Scientist: What is the target, and where does the binder sit?

Colleague: It is a glutaredoxin domain-containing protein from Sar, possibly just one domain of it. The site spans a loop, a strand and neighbouring helices, mixing hydrophobic and acidic side chains. The structures are models, and every effect on binding comes from calculation rather than experiment.

Scientist: The target sequence is MLARLASRSLPTARALRMAAPARLFSDTHDDFKPKYHAAASAEPDDVLKLIQSHVSTYPIMLYMKGTPTSPQCGFSRQVVQIMHAQGVSFDSVNVLDHPEIREGVKEFSQWPTIPQLFVNGEFVGGCDIITDMHKSGELEDLLKPFAK

The starting design, a 94-residue minibinder, is GDEEAWRLFRKVQKELNEAEELVKEYPDEDFQEDFEKLQMMLRGIRQGLKSLPNLSPERRRRRRMILRTRMKYALKKTRLLKRAVRRAIREQRQ

In silico complex, binder last:
């Protein structure tokens, strides 16, 4: 597992593909204050659709501050450590590189903090939730289909 | 099962309603922000609880377990907010 994560530094989780915020923002009137048309100003809906695509495409998706090899906050680091202890591969988005995704994922999940873990398209929780589930064994049960 | 989860939800909502009154009593930007975060969490939890009858039995148990964990967290955080606001009110009187 660890070797696969290291050898997969190029996989679909690369932040370069996640630079989509520039597309979303340029289409959503970030540069303009005047009268936005409702159809042209669907920026929150566009970000939500992007997030839906991510969590539908990648079986385990972690929205975090930083990357799994370089977490930028203790909460994100703790979730990464737990996921490694569970022995599963996962994909991630560094929300520090994508401010609209950072805010959009909170609306998508109705959860106000980062990190956020998604499994099979379903929001599971942030750091404290994942920690509690790890301690209880419930996280292992949830992740069983993906272990090995 | 589901009814126990709804009972826990109502308990957390009651605590949040009490926190709302305290935050109104002691206006503070940080307290208001924390309260709004807890409101968001409960909205998400409520939506999740409403979805339970639409799920297969296994998915229903899993989502219920996740929601229960979130509710326990929200309860803990709501109680911490209430204590912090009460402390601020007491200290203001000094």
């Amino acid at each position: 597992m660890l070797a696969r994560l290291a050898s997969r530094s190029l996989p679909t989780a690369r932040a370069l593909r996640m630079a989509a915020p520039a597309r979303l923002f340029s289409d959503t009137h970030d540069d303009f204050k005047p009268k936005y048309h409702a159809a042209a100003s669907a920026e929150p809906d566009d970000v939500l659709k992007l997030i839906q695509s991510h969590v539908s495409t990648y079986p385990i998706m972690l929205y975090m501050k930083g990357t799994p090899t370089s977490p930028q906050c203790g909460f994100s680091r703790q979730v990464v450590q737990i996921m490694h202890a569970q022995g599963v591969s996962f994909d991630s988005v560094n929300v520090l590189d994508h401010p609209e995704i950072r805010e959009g994922v909170k609306e998508f999940s109705q959860w106000p903090t980062i990190p956020q873990l998604f499994v099979n398209g379903e929001f599971v929780g942030g750091c404290d939730i994942i920690t509690d589930m790890h301690k209880s064994g419930e996280l292992e049960d949830l992740l069983k289909p993906f272990a090995k | 099962g589901d009814e126990e989860a709804w009972r826990l939800f109502r308990k957390v909502q009651k605590e949040l309603n009490e926190a709302e009154e305290l935050v109104k009593e002691y206006p503070d930007e940080d307290f208001q922000e924390d309260f709004e975060k807890l409101q968001m969490m409960l909205r998400g939890i409520r939506q999740g609880l409403k979805s339970l009858p639409n799920l297969s039995p296994e998915r229903r148990r899993r989502r219920r377990m996740i929601l229960r964990t979130r509710m326990k967290y929200a309860l803990k955080k709501t109680r911490l907010l209430k204590r912090a606001v009460r402390r601020a009110i007491r200290e203001q009187r000094q």

How do they meet?

Colleague: The binder's helix 2 lies against the target's Q110, W111 and P112 loop. Helix 3 covers the strand from E122 to V124 and the helical surface around I129. We compare each variant with the template, meaning the best design so far.

Scientist: What does R43Y do, in binder helix 2?

Colleague: It is predicted to impair binding. Arginine only grazes the target's Q110, whereas tyrosine packs against it, and binder K37 and K77 pick up target F25. These added contacts don't explain the setback. The template keeps R43.

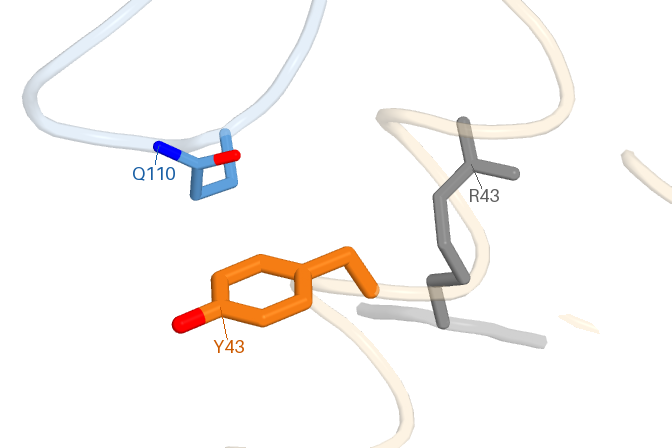
R43Y beside target Q110, with the old side chain gray, the new one orange and target residues blue. Here and below, any dashes link polar atoms that lie close in one sampled model; only those that persist from model to model count as bonds in the text.

Scientist: And M40F, in the same helix?

Colleague: That comes out far behind in the prediction. Methionine rests on the target's Q110, W111 and P112. Phenylalanine keeps them and reaches target K106, but the binder shifts. The rigid ring may be too bulky to fit without displacing the helix.

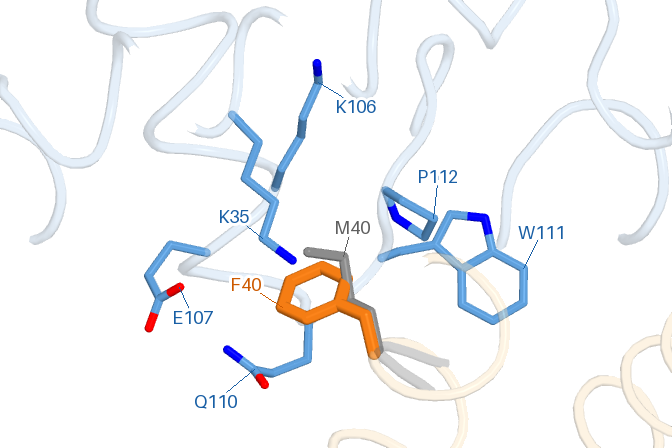
M40F with target K106, Q110, W111 and P112, the old binder laid onto the new pose.

Scientist: What about M40L?

Colleague: Predicted affinity is lower. Leucine touches the same loop residues as methionine, so the contacts alone give no reason. Perhaps its branched shape follows the surface less well than a flexible, unbranched chain.

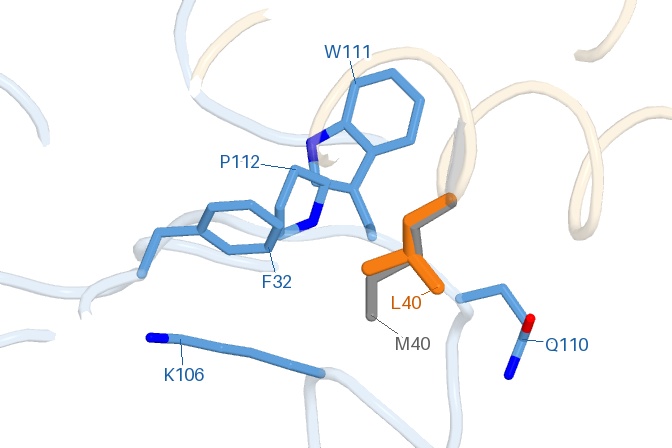
M40L near target Q110, W111 and P112.

Scientist: How does R62T fare, in helix 3?

Colleague: The prediction is essentially unchanged. Arginine lies against the target's L142, while threonine hardly reaches it, and the binder moves. That contact seems to contribute little, and the template stays as it is.

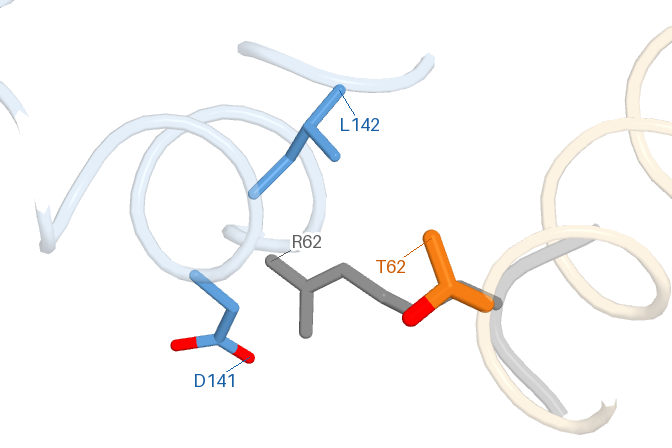
R62T beside target D141 and L142.

Scientist: What happens with K77D, further along that helix?

Colleague: The modelled interface deteriorates sharply. Lysine sits at the edge of contact with the target's D128, while aspartate brushes target L24 and F25 in a shifted pose. Binder Y73 loses target W111, and new salt bridges from binder D30 and E33 to target R23 do not compensate. Putting a negative charge near D128 plausibly causes repulsion.

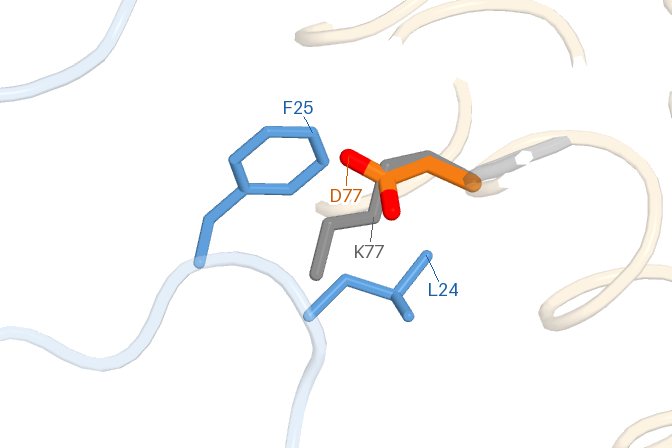
K77D with target L24 and F25, the old binder laid onto the new pose.

Scientist: And R70A, also in helix 3?

Colleague: It is predicted to diminish binding. Arginine packs against the target's W111, F123 and I129 and hydrogen-bonds to the backbone of F123 and V124. Alanine retains only W111, and the binder shifts, again forming salt bridges to target R23. Losing every hydrogen bond from this position to the strand is a likely cost.

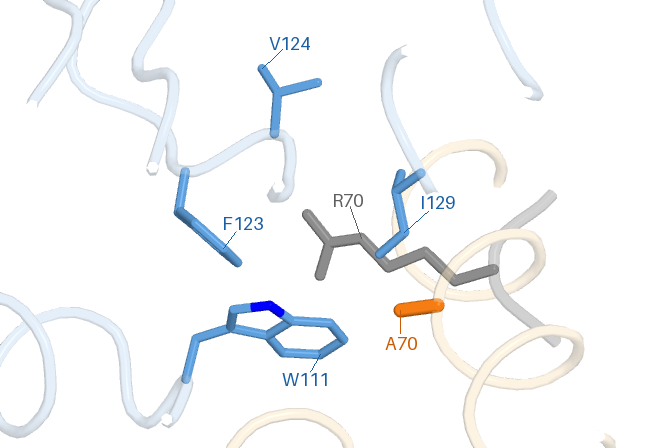
R70A among target W111, F123, V124 and I129.

Scientist: Back in helix 2, what does M41H do?

Colleague: Predicted affinity is much lower. Methionine covers the target's W111 and P112, but histidine holds only W111. The binder repositions and gains contacts with target R23 and F32, yet its T69 loses target I129, and its R70 loses W111 and the hydrogen bond to F123. A polar ring probably suits this hydrophobic spot poorly, with effects that spread to helix 3.

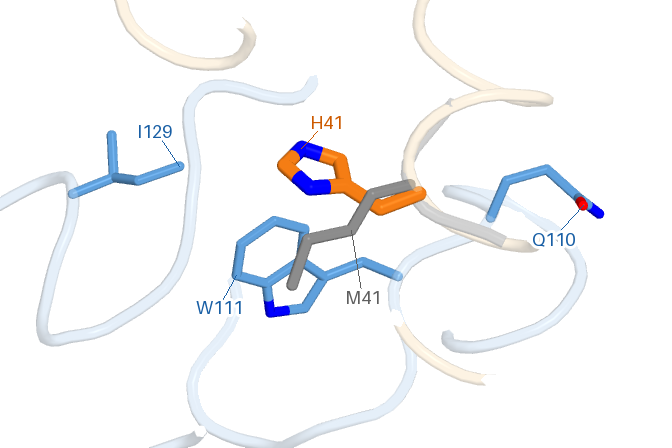
M41H with target Q110, W111 and I129, the old binder laid onto the new pose.

Scientist: What about R62S?

Colleague: It comes out level in the prediction. Like threonine, serine gives up most of arginine's contact with target L142, again suggesting that a long side chain is optional here. R62 remains.

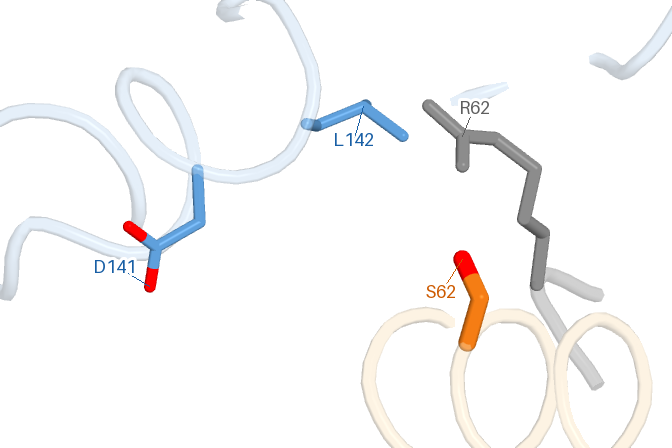
R62S beside target D141 and L142.

Scientist: And M40S?

Colleague: It is predicted to impair binding severely. Serine hydrogen-bonds to the backbone of target Q110 but gives up methionine's packing on Q110, W111 and P112. Taken with phenylalanine and leucine, this suggests the position needs both hydrophobic bulk and the right shape.

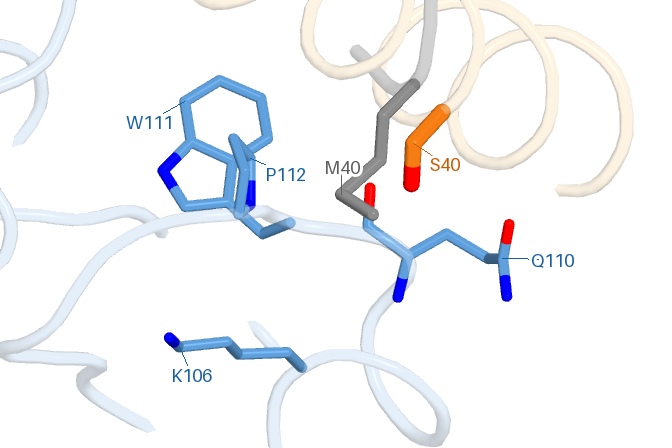
M40S near target K106, Q110, W111 and P112.

Scientist: How does R70Q fare?

Colleague: It comes out ahead in the prediction and becomes the template. In an adjusted pose, glutamine keeps the packing on target W111 and the hydrogen bond to the V124 backbone, while dropping arginine's contacts with F123 and I129. The contacts don't explain the gain. Possibly a neutral amide is easier to bury than arginine's charge, while still holding the strand as alanine cannot.

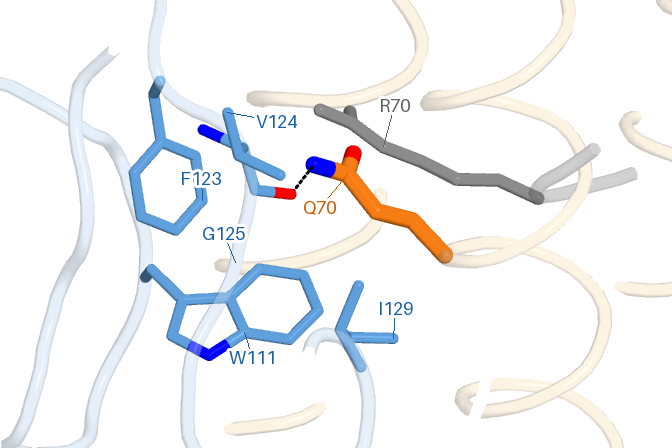
R70Q among target W111, F123, V124 and I129.

Scientist: What does Y73I do on that template?

Colleague: The modelled interface deteriorates. Tyrosine spans the target's F25, W111, D128 and I129, and isoleucine reaches only the last two. Binder Q70 gains target I129 and binder K77 forms a salt bridge with D128, but these apparently cannot replace the ring's broad coverage. Y73 stays.

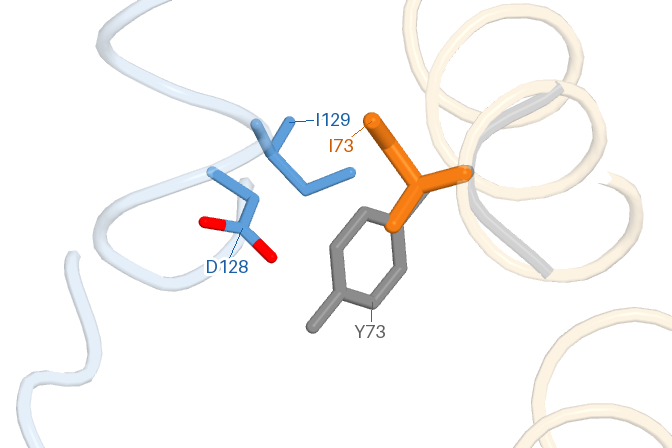
Y73I with target D128 and I129, the old binder laid onto the new pose.

Scientist: And R63M, earlier in helix 3?

Colleague: Predicted affinity is about the same. Arginine's salt bridge with target E122 gives way to methionine packing against that residue. Either the charge pair adds little or the packing makes up for it. The template keeps arginine.

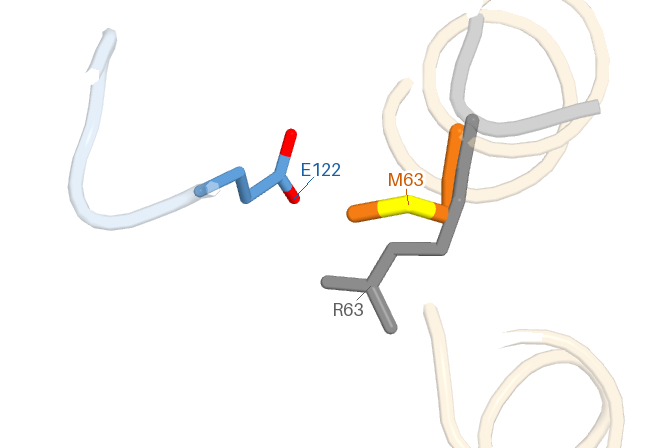
R63M beside target E122.

Scientist: What about T69Y, in the same helix?

Colleague: It is predicted to boost binding, and it joins R70Q in the template. Threonine touches only the target's I129. Tyrosine extends over I129, D132, M133 and E138 and hydrogen-bonds to S136 and E138, while binder Q70 now also packs on target F123 and I129. A ring with a hydroxyl tip seems well matched to a hydrophobic patch with a polar rim.

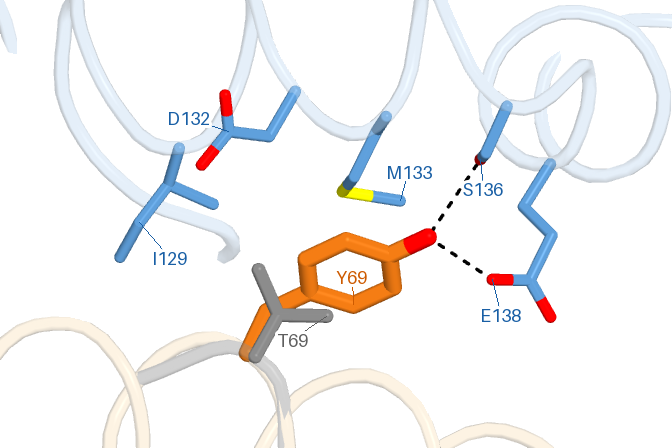
T69Y among target I129, D132, M133, S136 and E138.

Scientist: What happens with D30E, in helix 2?

Colleague: The prediction hardly moves. Neither aspartate nor glutamate has a lasting contact with the target, so the extra length has little to act on. D30 stays.

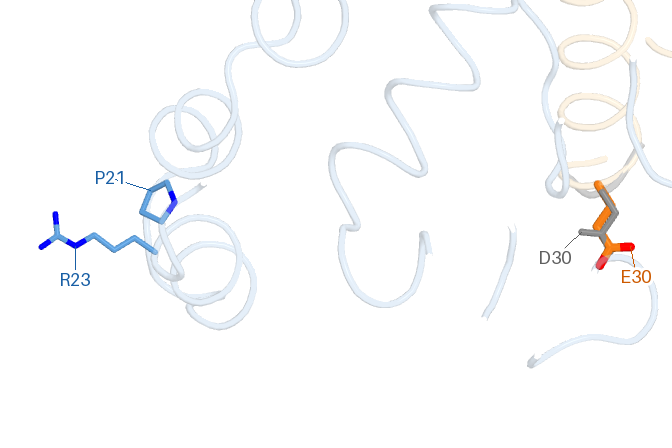
D30E with target P21 and R23.

Scientist: And K37A?

Colleague: It makes no clear difference to predicted affinity. The binder shifts, but alanine rests on target P112 as lysine does, which suggests that this contact does not need a long side chain. The substitution is not carried forward.

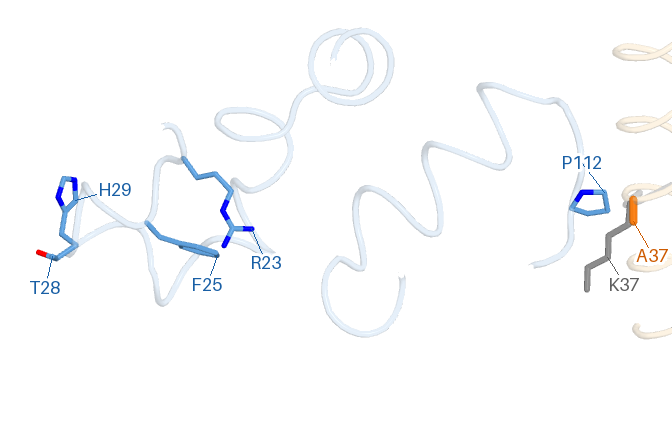
K37A with target R23, F25 and P112.

Scientist: What about K37E?

Colleague: That comes out even with the template in the prediction. Glutamate also packs on target P112, again with a shift in pose. Positive, neutral and negative residues all perform alike, so charge appears unimportant here. K37 remains.

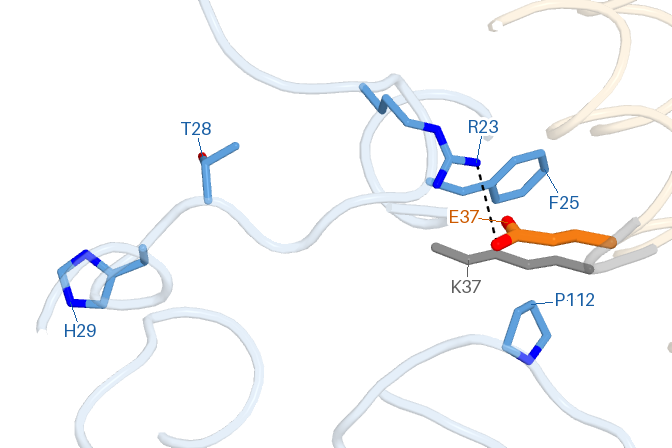
K37E with target R23, F25 and P112.

Scientist: How does A84M fare, late in helix 3?

Colleague: The modelled interface is neither better nor worse. Alanine has no persistent target contact, while methionine skims the target's A22, R23 and L24, and binder L38 gains L24. These peripheral contacts seem to add little, and the template is unchanged.

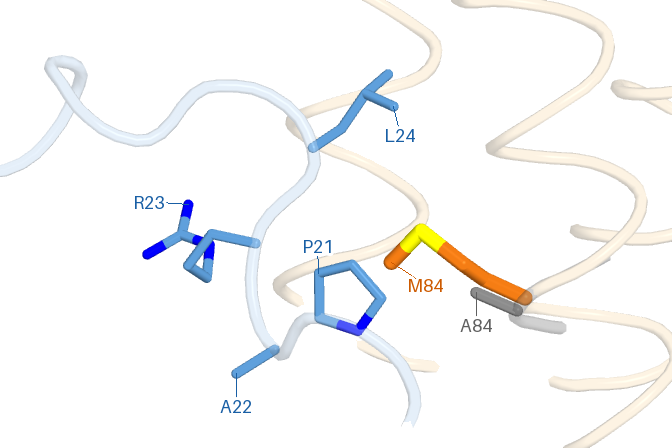
A84M near target A22, R23 and L24.

Scientist: Which design is best overall?

Colleague: The one carrying R70Q and T69Y. It is predicted to bind better than the starting design, and its interface is modelled with confidence. Its sequence is GDEEAWRLFRKVQKELNEAEELVKEYPDEDFQEDFEKLQMMLRGIRQGLKSLPNLSPERRRRRRMILRYQMKYALKKTRLLKRAVRRAIREQRQ

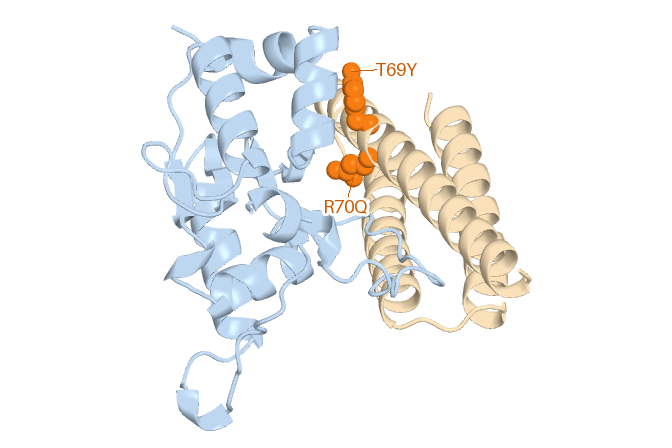
The whole final complex, with the target pale blue, the binder pale orange and the side chains that differ from the start as orange spheres.

Scientist: So what does this target want from a binder?

Colleague: The predictions favor methionines at binder positions 40 and 41, against the target's Q110 to P112 loop. On helix 3, they favor glutamine at 70 to hydrogen-bond with the target's V124 backbone, tyrosine at 73 to span W111, D128 and I129, and tyrosine at 69 to cover I129 and M133 while bonding to S136 and E138. Binder M65 and I66 also pack against the target, but no variant tests them. Positions 30, 37, 62, 63 and 84 tolerate the substitutions tried.

The predictions argue against phenylalanine, leucine or serine at 40, histidine at 41, tyrosine at 43, alanine at 70, isoleucine at 73, and aspartate at 77 near the target's D128. Extra contacts with the target's N-terminal stretch, around R23 to F25, are no reliable sign of a better design.